Side-chain swaps in a nanobody designed against an Imm33 domain-containing protein

The target was an immunity protein Imm33 domain-containing protein from Oceanospirillales: MMNSGVEQAQGHLCLASSLILNERPLPIRFFYKEDPQHANDTGFRFYSGQETDEFLMEENAACVAPLDCMERLDPSIRELVQRSEVGSVWERLPDSNDWVPVYDYQIPD

The starting binder was a nanobody (VHH): QLQLVESGGGLVQAGGSMRLSCAASRNVNFAYSGWHRQAPGKQRELVAKIVFGRPLYADSVKGRFTISRDNTKNTVYLQMNSLKVEDTAVYYCAASDWDEQELYWGQGTQVTVSS

Both chains are numbered sequentially, without an antibody scheme. All structures and outcomes below were predicted rather than measured, and real binding may differ.

The site comprised a largely hydrophobic strand surface around target L13, L15, Y47, A62 and V64, a helical stretch bearing D53 and L56, and loops carrying Q37, H38, M57 and P108. Binder F52 in CDR2 and W98 in CDR3 lay against the strands, while binder L46, K49 and L56 gathered around target M57. Each candidate was compared with the reference, meaning the best design up to that point.

(1) The first candidate carried F30Y in CDR1, where the phenylalanine only grazed target Q37. The calculation favored the swap, and it entered the reference. The tyrosine grazed Q37 just as lightly, so the contacts did not explain the gain.

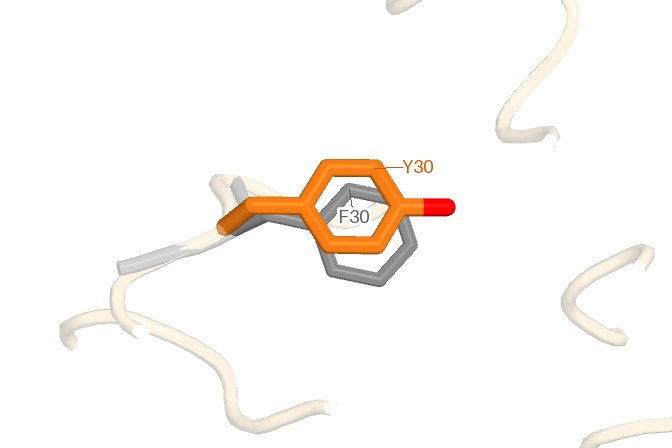
F30Y, with no target residue near enough to draw; close-ups show the old side chain in gray, the new one in orange and any target residues in blue. In every panel, a dashed line is a polar contact in that particular model; the description keeps to bonds found in a majority of the models.

(2) N29Y and W98V together replaced a CDR1 asparagine resting on target H38 and the tryptophan covering target L13, C14, L15, H38, D41 and V64. This candidate was strongly disfavored and could not be placed reliably on the target. Valine probably covered too little of the surface under the indole, although the bulkier Y29 may also have contributed.

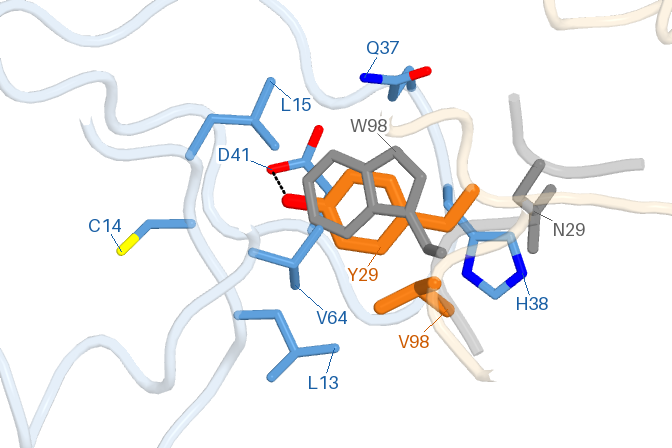
W98V and N29Y, with target L13, L15, Q37, H38 and V64.

(3) R54I exchanged a CDR2 arginine that formed a salt bridge with target D53 and leaned on P108. The calculation disfavored it, and the reference stood. Isoleucine retained the P108 contact but could not pair with the carboxylate, the likely cost in this background.

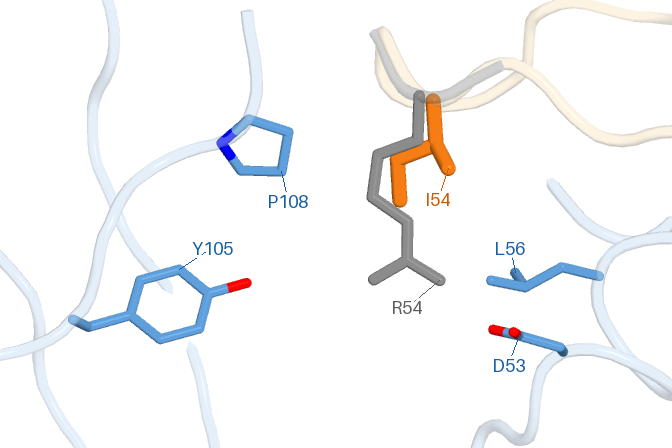
R54I beside target D53, L56, Y105 and P108.

(4) R54L altered the same arginine, this time alongside K49R. The lysine had lain against target M57 and donated hydrogen bonds to the backbone of target L56, M57 and E58. The pair was heavily disfavored, with no trustworthy binding geometry. Leucine cannot form a salt bridge, and a broad guanidinium may fit poorly among carbonyls that suit a compact amine, but the two effects were not separated.

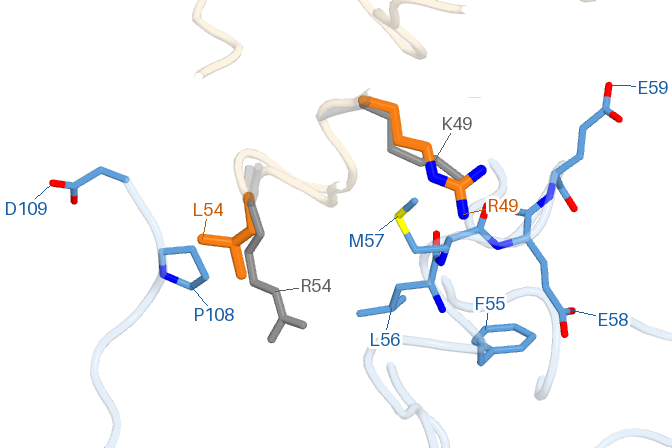
K49R and R54L laid onto the reference pose, near target L56, M57, E58 and P108.

(5) In L56H, the swapped residue was a CDR2 leucine nestled against the target's own L56 and M57. The calculation disfavored it by a wide margin and found no convincing complex. A polar imidazole was presumably a poor partner for these two hydrophobic side chains.

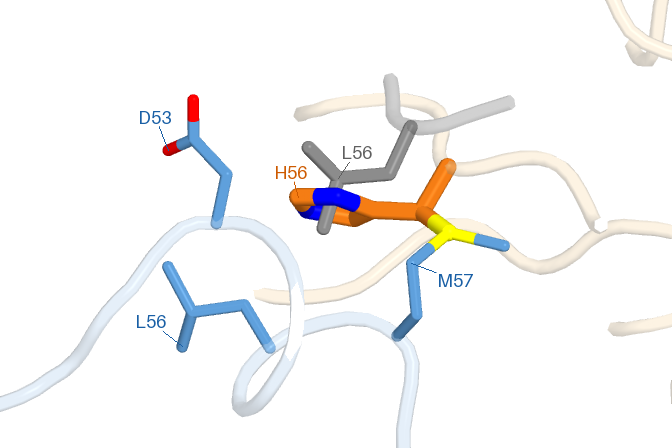
Binder L56H facing target D53, L56 and M57.

(6) N29Q added one methylene to the side chain that touched target H38. The result was disfavored. Glutamine lay against target Q37 instead, while binder L56 reached target D53, W98 reached target R45, and D99 formed a hydrogen bond to target N40. The longer amide may have fitted the loop less well, but the added contacts gave no clear account of the decline.

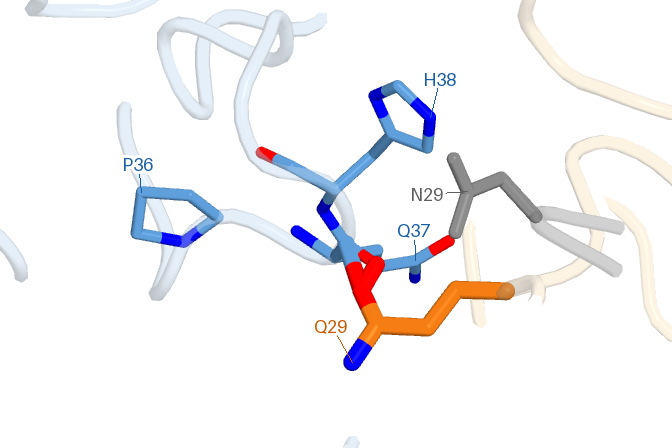
N29Q next to target P36, Q37 and H38.

(7) Y32G removed a CDR1 ring with no persistent target contact, and R54I again removed the arginine paired with target D53. Favored by the calculation, this candidate became the reference. G32 made no stable contact, and I54 rested on target P108. Binder V51 now met target L56, binder L56 met target D53, and Q101 bonded to the backbone of target V64, whereas N29 lost target H38 and W98 lost target C14. Since R54I alone had been disfavored against the same reference, the gain pointed to Y32G, which perhaps let the binder's loops settle differently.

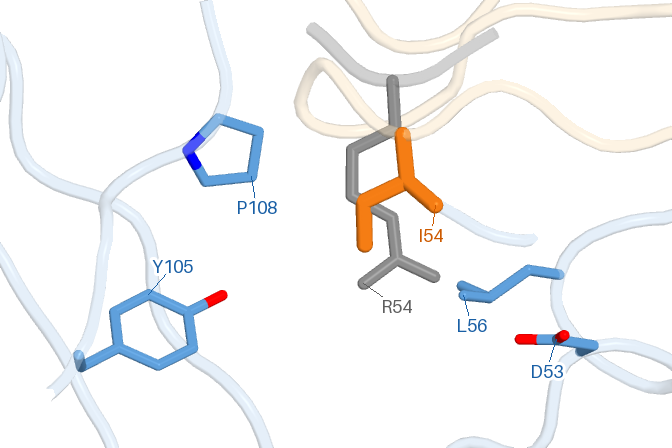
The R54I swap of this pair, with target D53, L56, Y105 and P108.

(8) K49M and W98Y changed the lysine bonded to the backbone of target L56 and E58 and the tryptophan spanning target L13, L15 and V64. The calculation strongly disfavored the combination, leaving its placement uncertain. Methionine cannot donate the lysine's hydrogen bonds and tyrosine offers a smaller ring, so either loss could have been responsible.

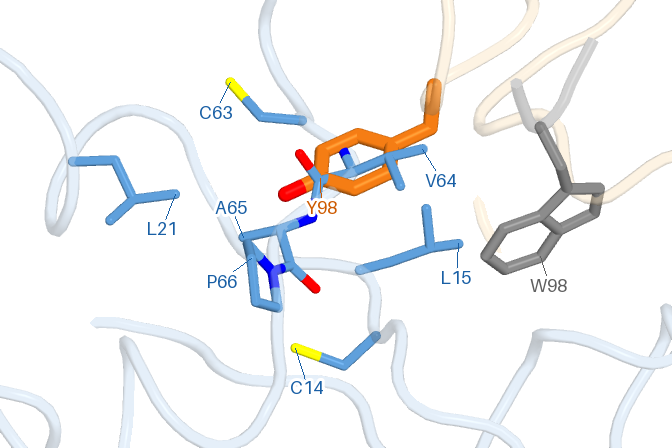
W98Y superimposed on the reference pose, with target C14, L15, C63 and V64.

(9) The next candidate combined Y30L with the reversion I54R, at positions then touching target Q37 and P108, respectively. It was disfavored. L30 had no lasting contact, and the arginine, still against P108, formed a hydrogen bond to target Y105 without regaining its salt bridge. Loss of the Q37 contact or burial of an unpaired charge might have explained the result.

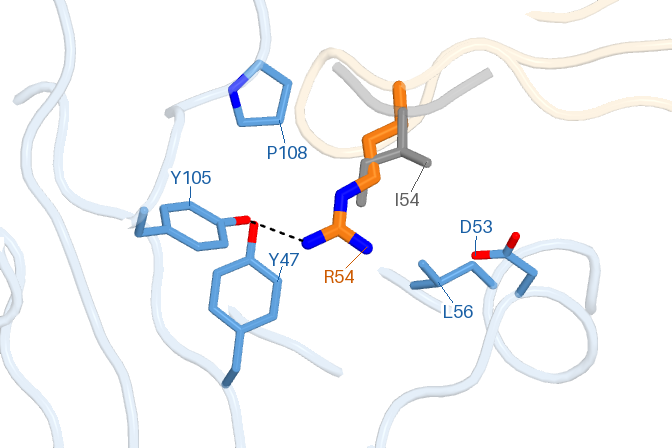
I54R among target Y47, D53, L56, Y105 and P108.

(10) A31I enlarged a CDR1 alanine lying against target A62, while S96T altered a CDR3 serine with no regular partner on the target. The calculation strongly favored this candidate, and both swaps were carried forward. I31 packed against target L15 and V64, whereas T96 still lacked a steady contact. Binder N29 now touched target Q37 and bonded to its backbone, and W98 also gained a hydrogen bond to Q37; F52 lost target R45, and Q101 lost its bond to target V64. Fuller coverage of the hydrophobic strands was a plausible cause, although A31I was not tested alone.

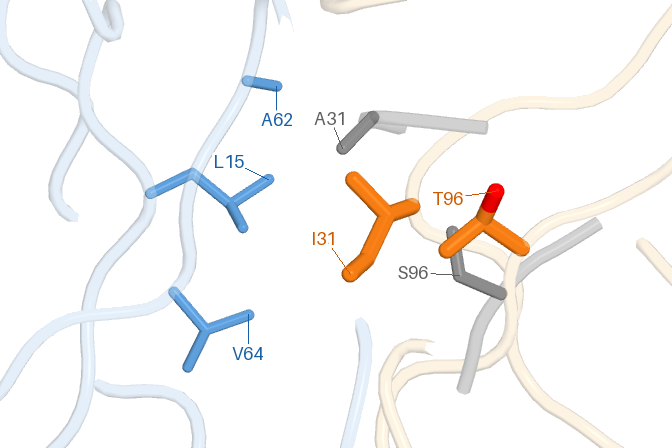
A31I and S96T, with target L15, A62 and V64.

(11) N29S shortened the residue bonded to target Q37, and I31A trimmed the one covering target L15 and V64. Together they were sharply disfavored. S29 merely brushed Q37, A31 scarcely reached L15, and W98 lost its bond to Q37. The F52 contact with target R45 and the Q101 bond to target V64 returned, but apparently could not compensate for a looser CDR1, even with T96 retained.

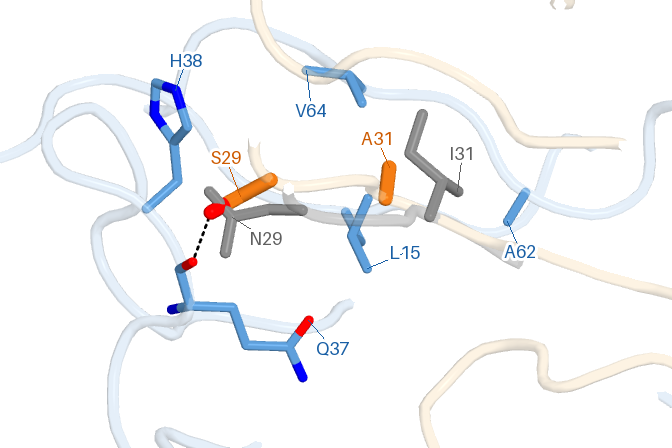
I31A and N29S near target L15, Q37, H38, A62 and V64.

(12) K49I and W98M replaced the amine held by the backbone of target L56 and E58 and the indole that both covered the strands and bonded to target Q37. The candidate was disfavored by a large margin, and no dependable complex emerged. Both replacements were hydrophobic, which suggested that hydrophobicity could not substitute for shape and hydrogen bonding at one or both positions.

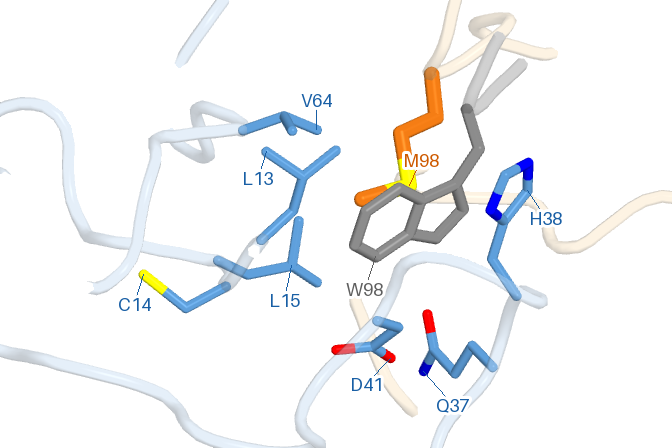
W98M laid onto the reference pose, among target L13, L15, Q37, H38 and V64.

(13) N29L removed the amide at target Q37, and G53V added a side chain to a CDR2 glycine that skimmed target P108 and D109. The calculation heavily disfavored the pair and did not settle on a binding orientation. Leucine has no side-chain hydrogen bond donor, and valine may have crowded the target or strained the turn beside binder F52.

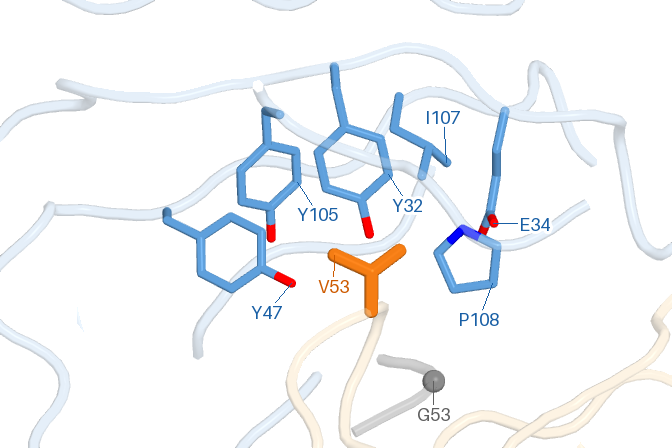
G53V with target Y32, E34, Y47, Y105 and P108.

(14) Y30K and W98R introduced positive charges in place of a tyrosine lightly touching target Q37 and the tryptophan over target L13, L15 and V64. This candidate was strongly disfavored, without a credible docked arrangement. A charge on the hydrophobic patch seemed the likelier problem, though a contribution from K30 could not be excluded.

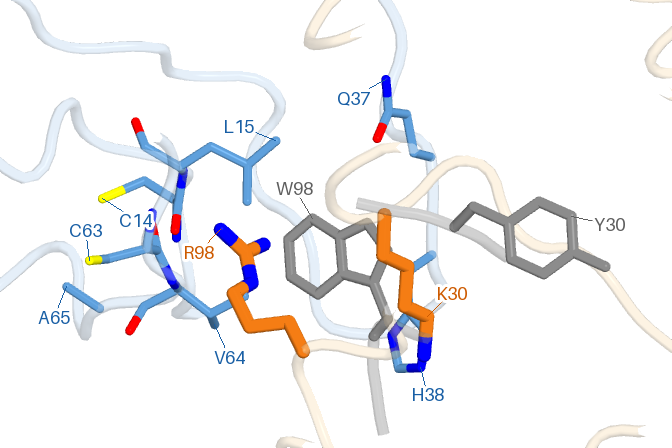
W98R and Y30K superimposed on the reference pose, near target L15, Q37, H38 and V64.

(15) G32Y restored the original CDR1 tyrosine, and E100D shortened an acidic CDR3 side chain; neither old residue contacted the target consistently. The calculation disfavored the pair strongly. Neither new residue made a steady contact, so the interface offered no direct explanation. An effect of position 32 on loop conformation would agree with candidate 7, but E100D may also have mattered.

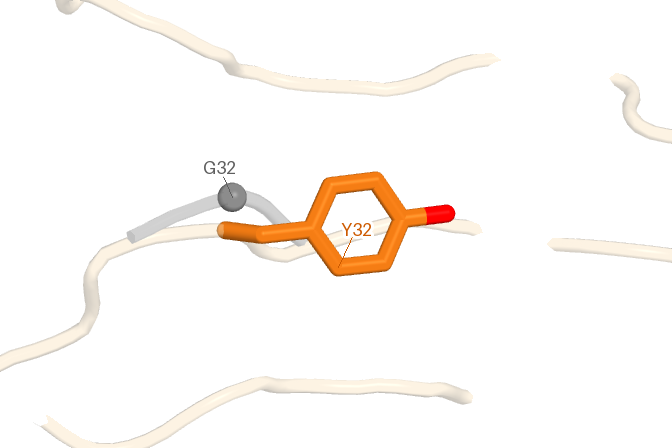
G32Y, with no target residue close enough to be drawn.

(16) V51M lengthened a CDR2 valine resting on target L56, while W98S replaced the tryptophan on the strand patch with a small polar residue. The pair was greatly disfavored and had no well-defined position on the target. Serine probably left the patch uncovered, and methionine may have been too long for its place.

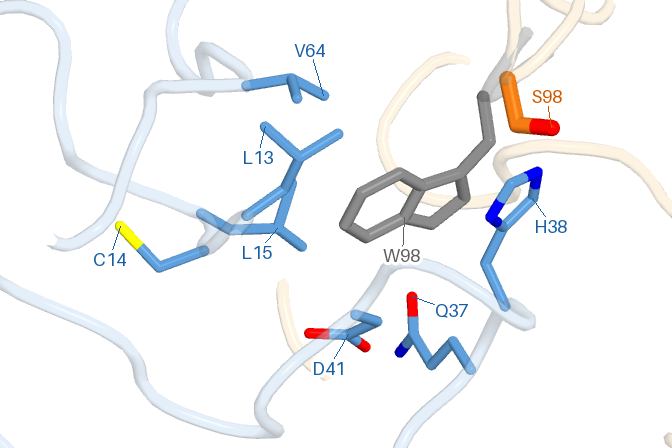
W98S laid onto the reference pose, with target L13, L15, H38, D41 and V64.

The best design was candidate 10, which carried F30Y, A31I, Y32G, R54I and S96T. It was strongly favored over the starting nanobody, and its interface was predicted with confidence.

Its sequence was: QLQLVESGGGLVQAGGSMRLSCAASRNVNYIGSGWHRQAPGKQRELVAKIVFGIPLYADSVKGRFTISRDNTKNTVYLQMNSLKVEDTAVYYCAATDWDEQELYWGQGTQVTVSS

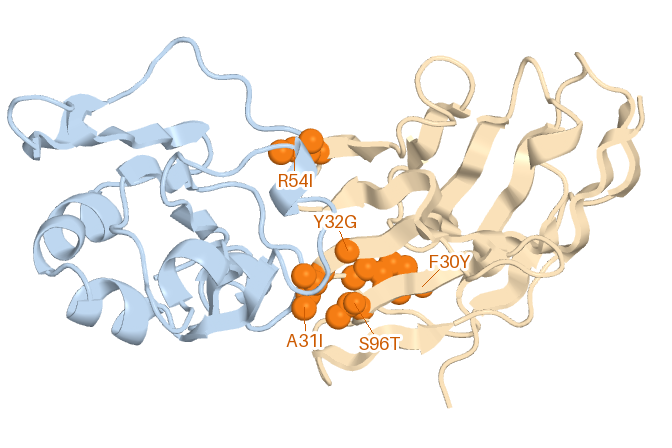
The whole final complex, with the target in pale blue, the binder in pale orange and the side chains that differ from the start as orange spheres.

Overall, the predictions favored a binder that covered two hydrophobic regions and made hydrogen bonds at their edges. On the strands around target L15, A62 and V64, they favored a large aromatic residue at binder position 98 and a branched aliphatic one at 31, alongside F52, which was never varied. Around target L56 and M57, they favored leucine at binder position 56 and a lysine at 49 able to bond to the backbone, with V51 packing nearby. Asparagine at 29 suited the target's Q37 loop, and tyrosine was preferred to phenylalanine at 30. Isoleucine at 54 was favored only in company with glycine at 32.

The calculations argued against a polar ring at binder position 56, a longer amide at 29 and, less certainly, added bulk at G32 or G53. Every candidate that replaced K49 or W98 was strongly disfavored, so both appeared worth preserving, although neither was ever swapped alone.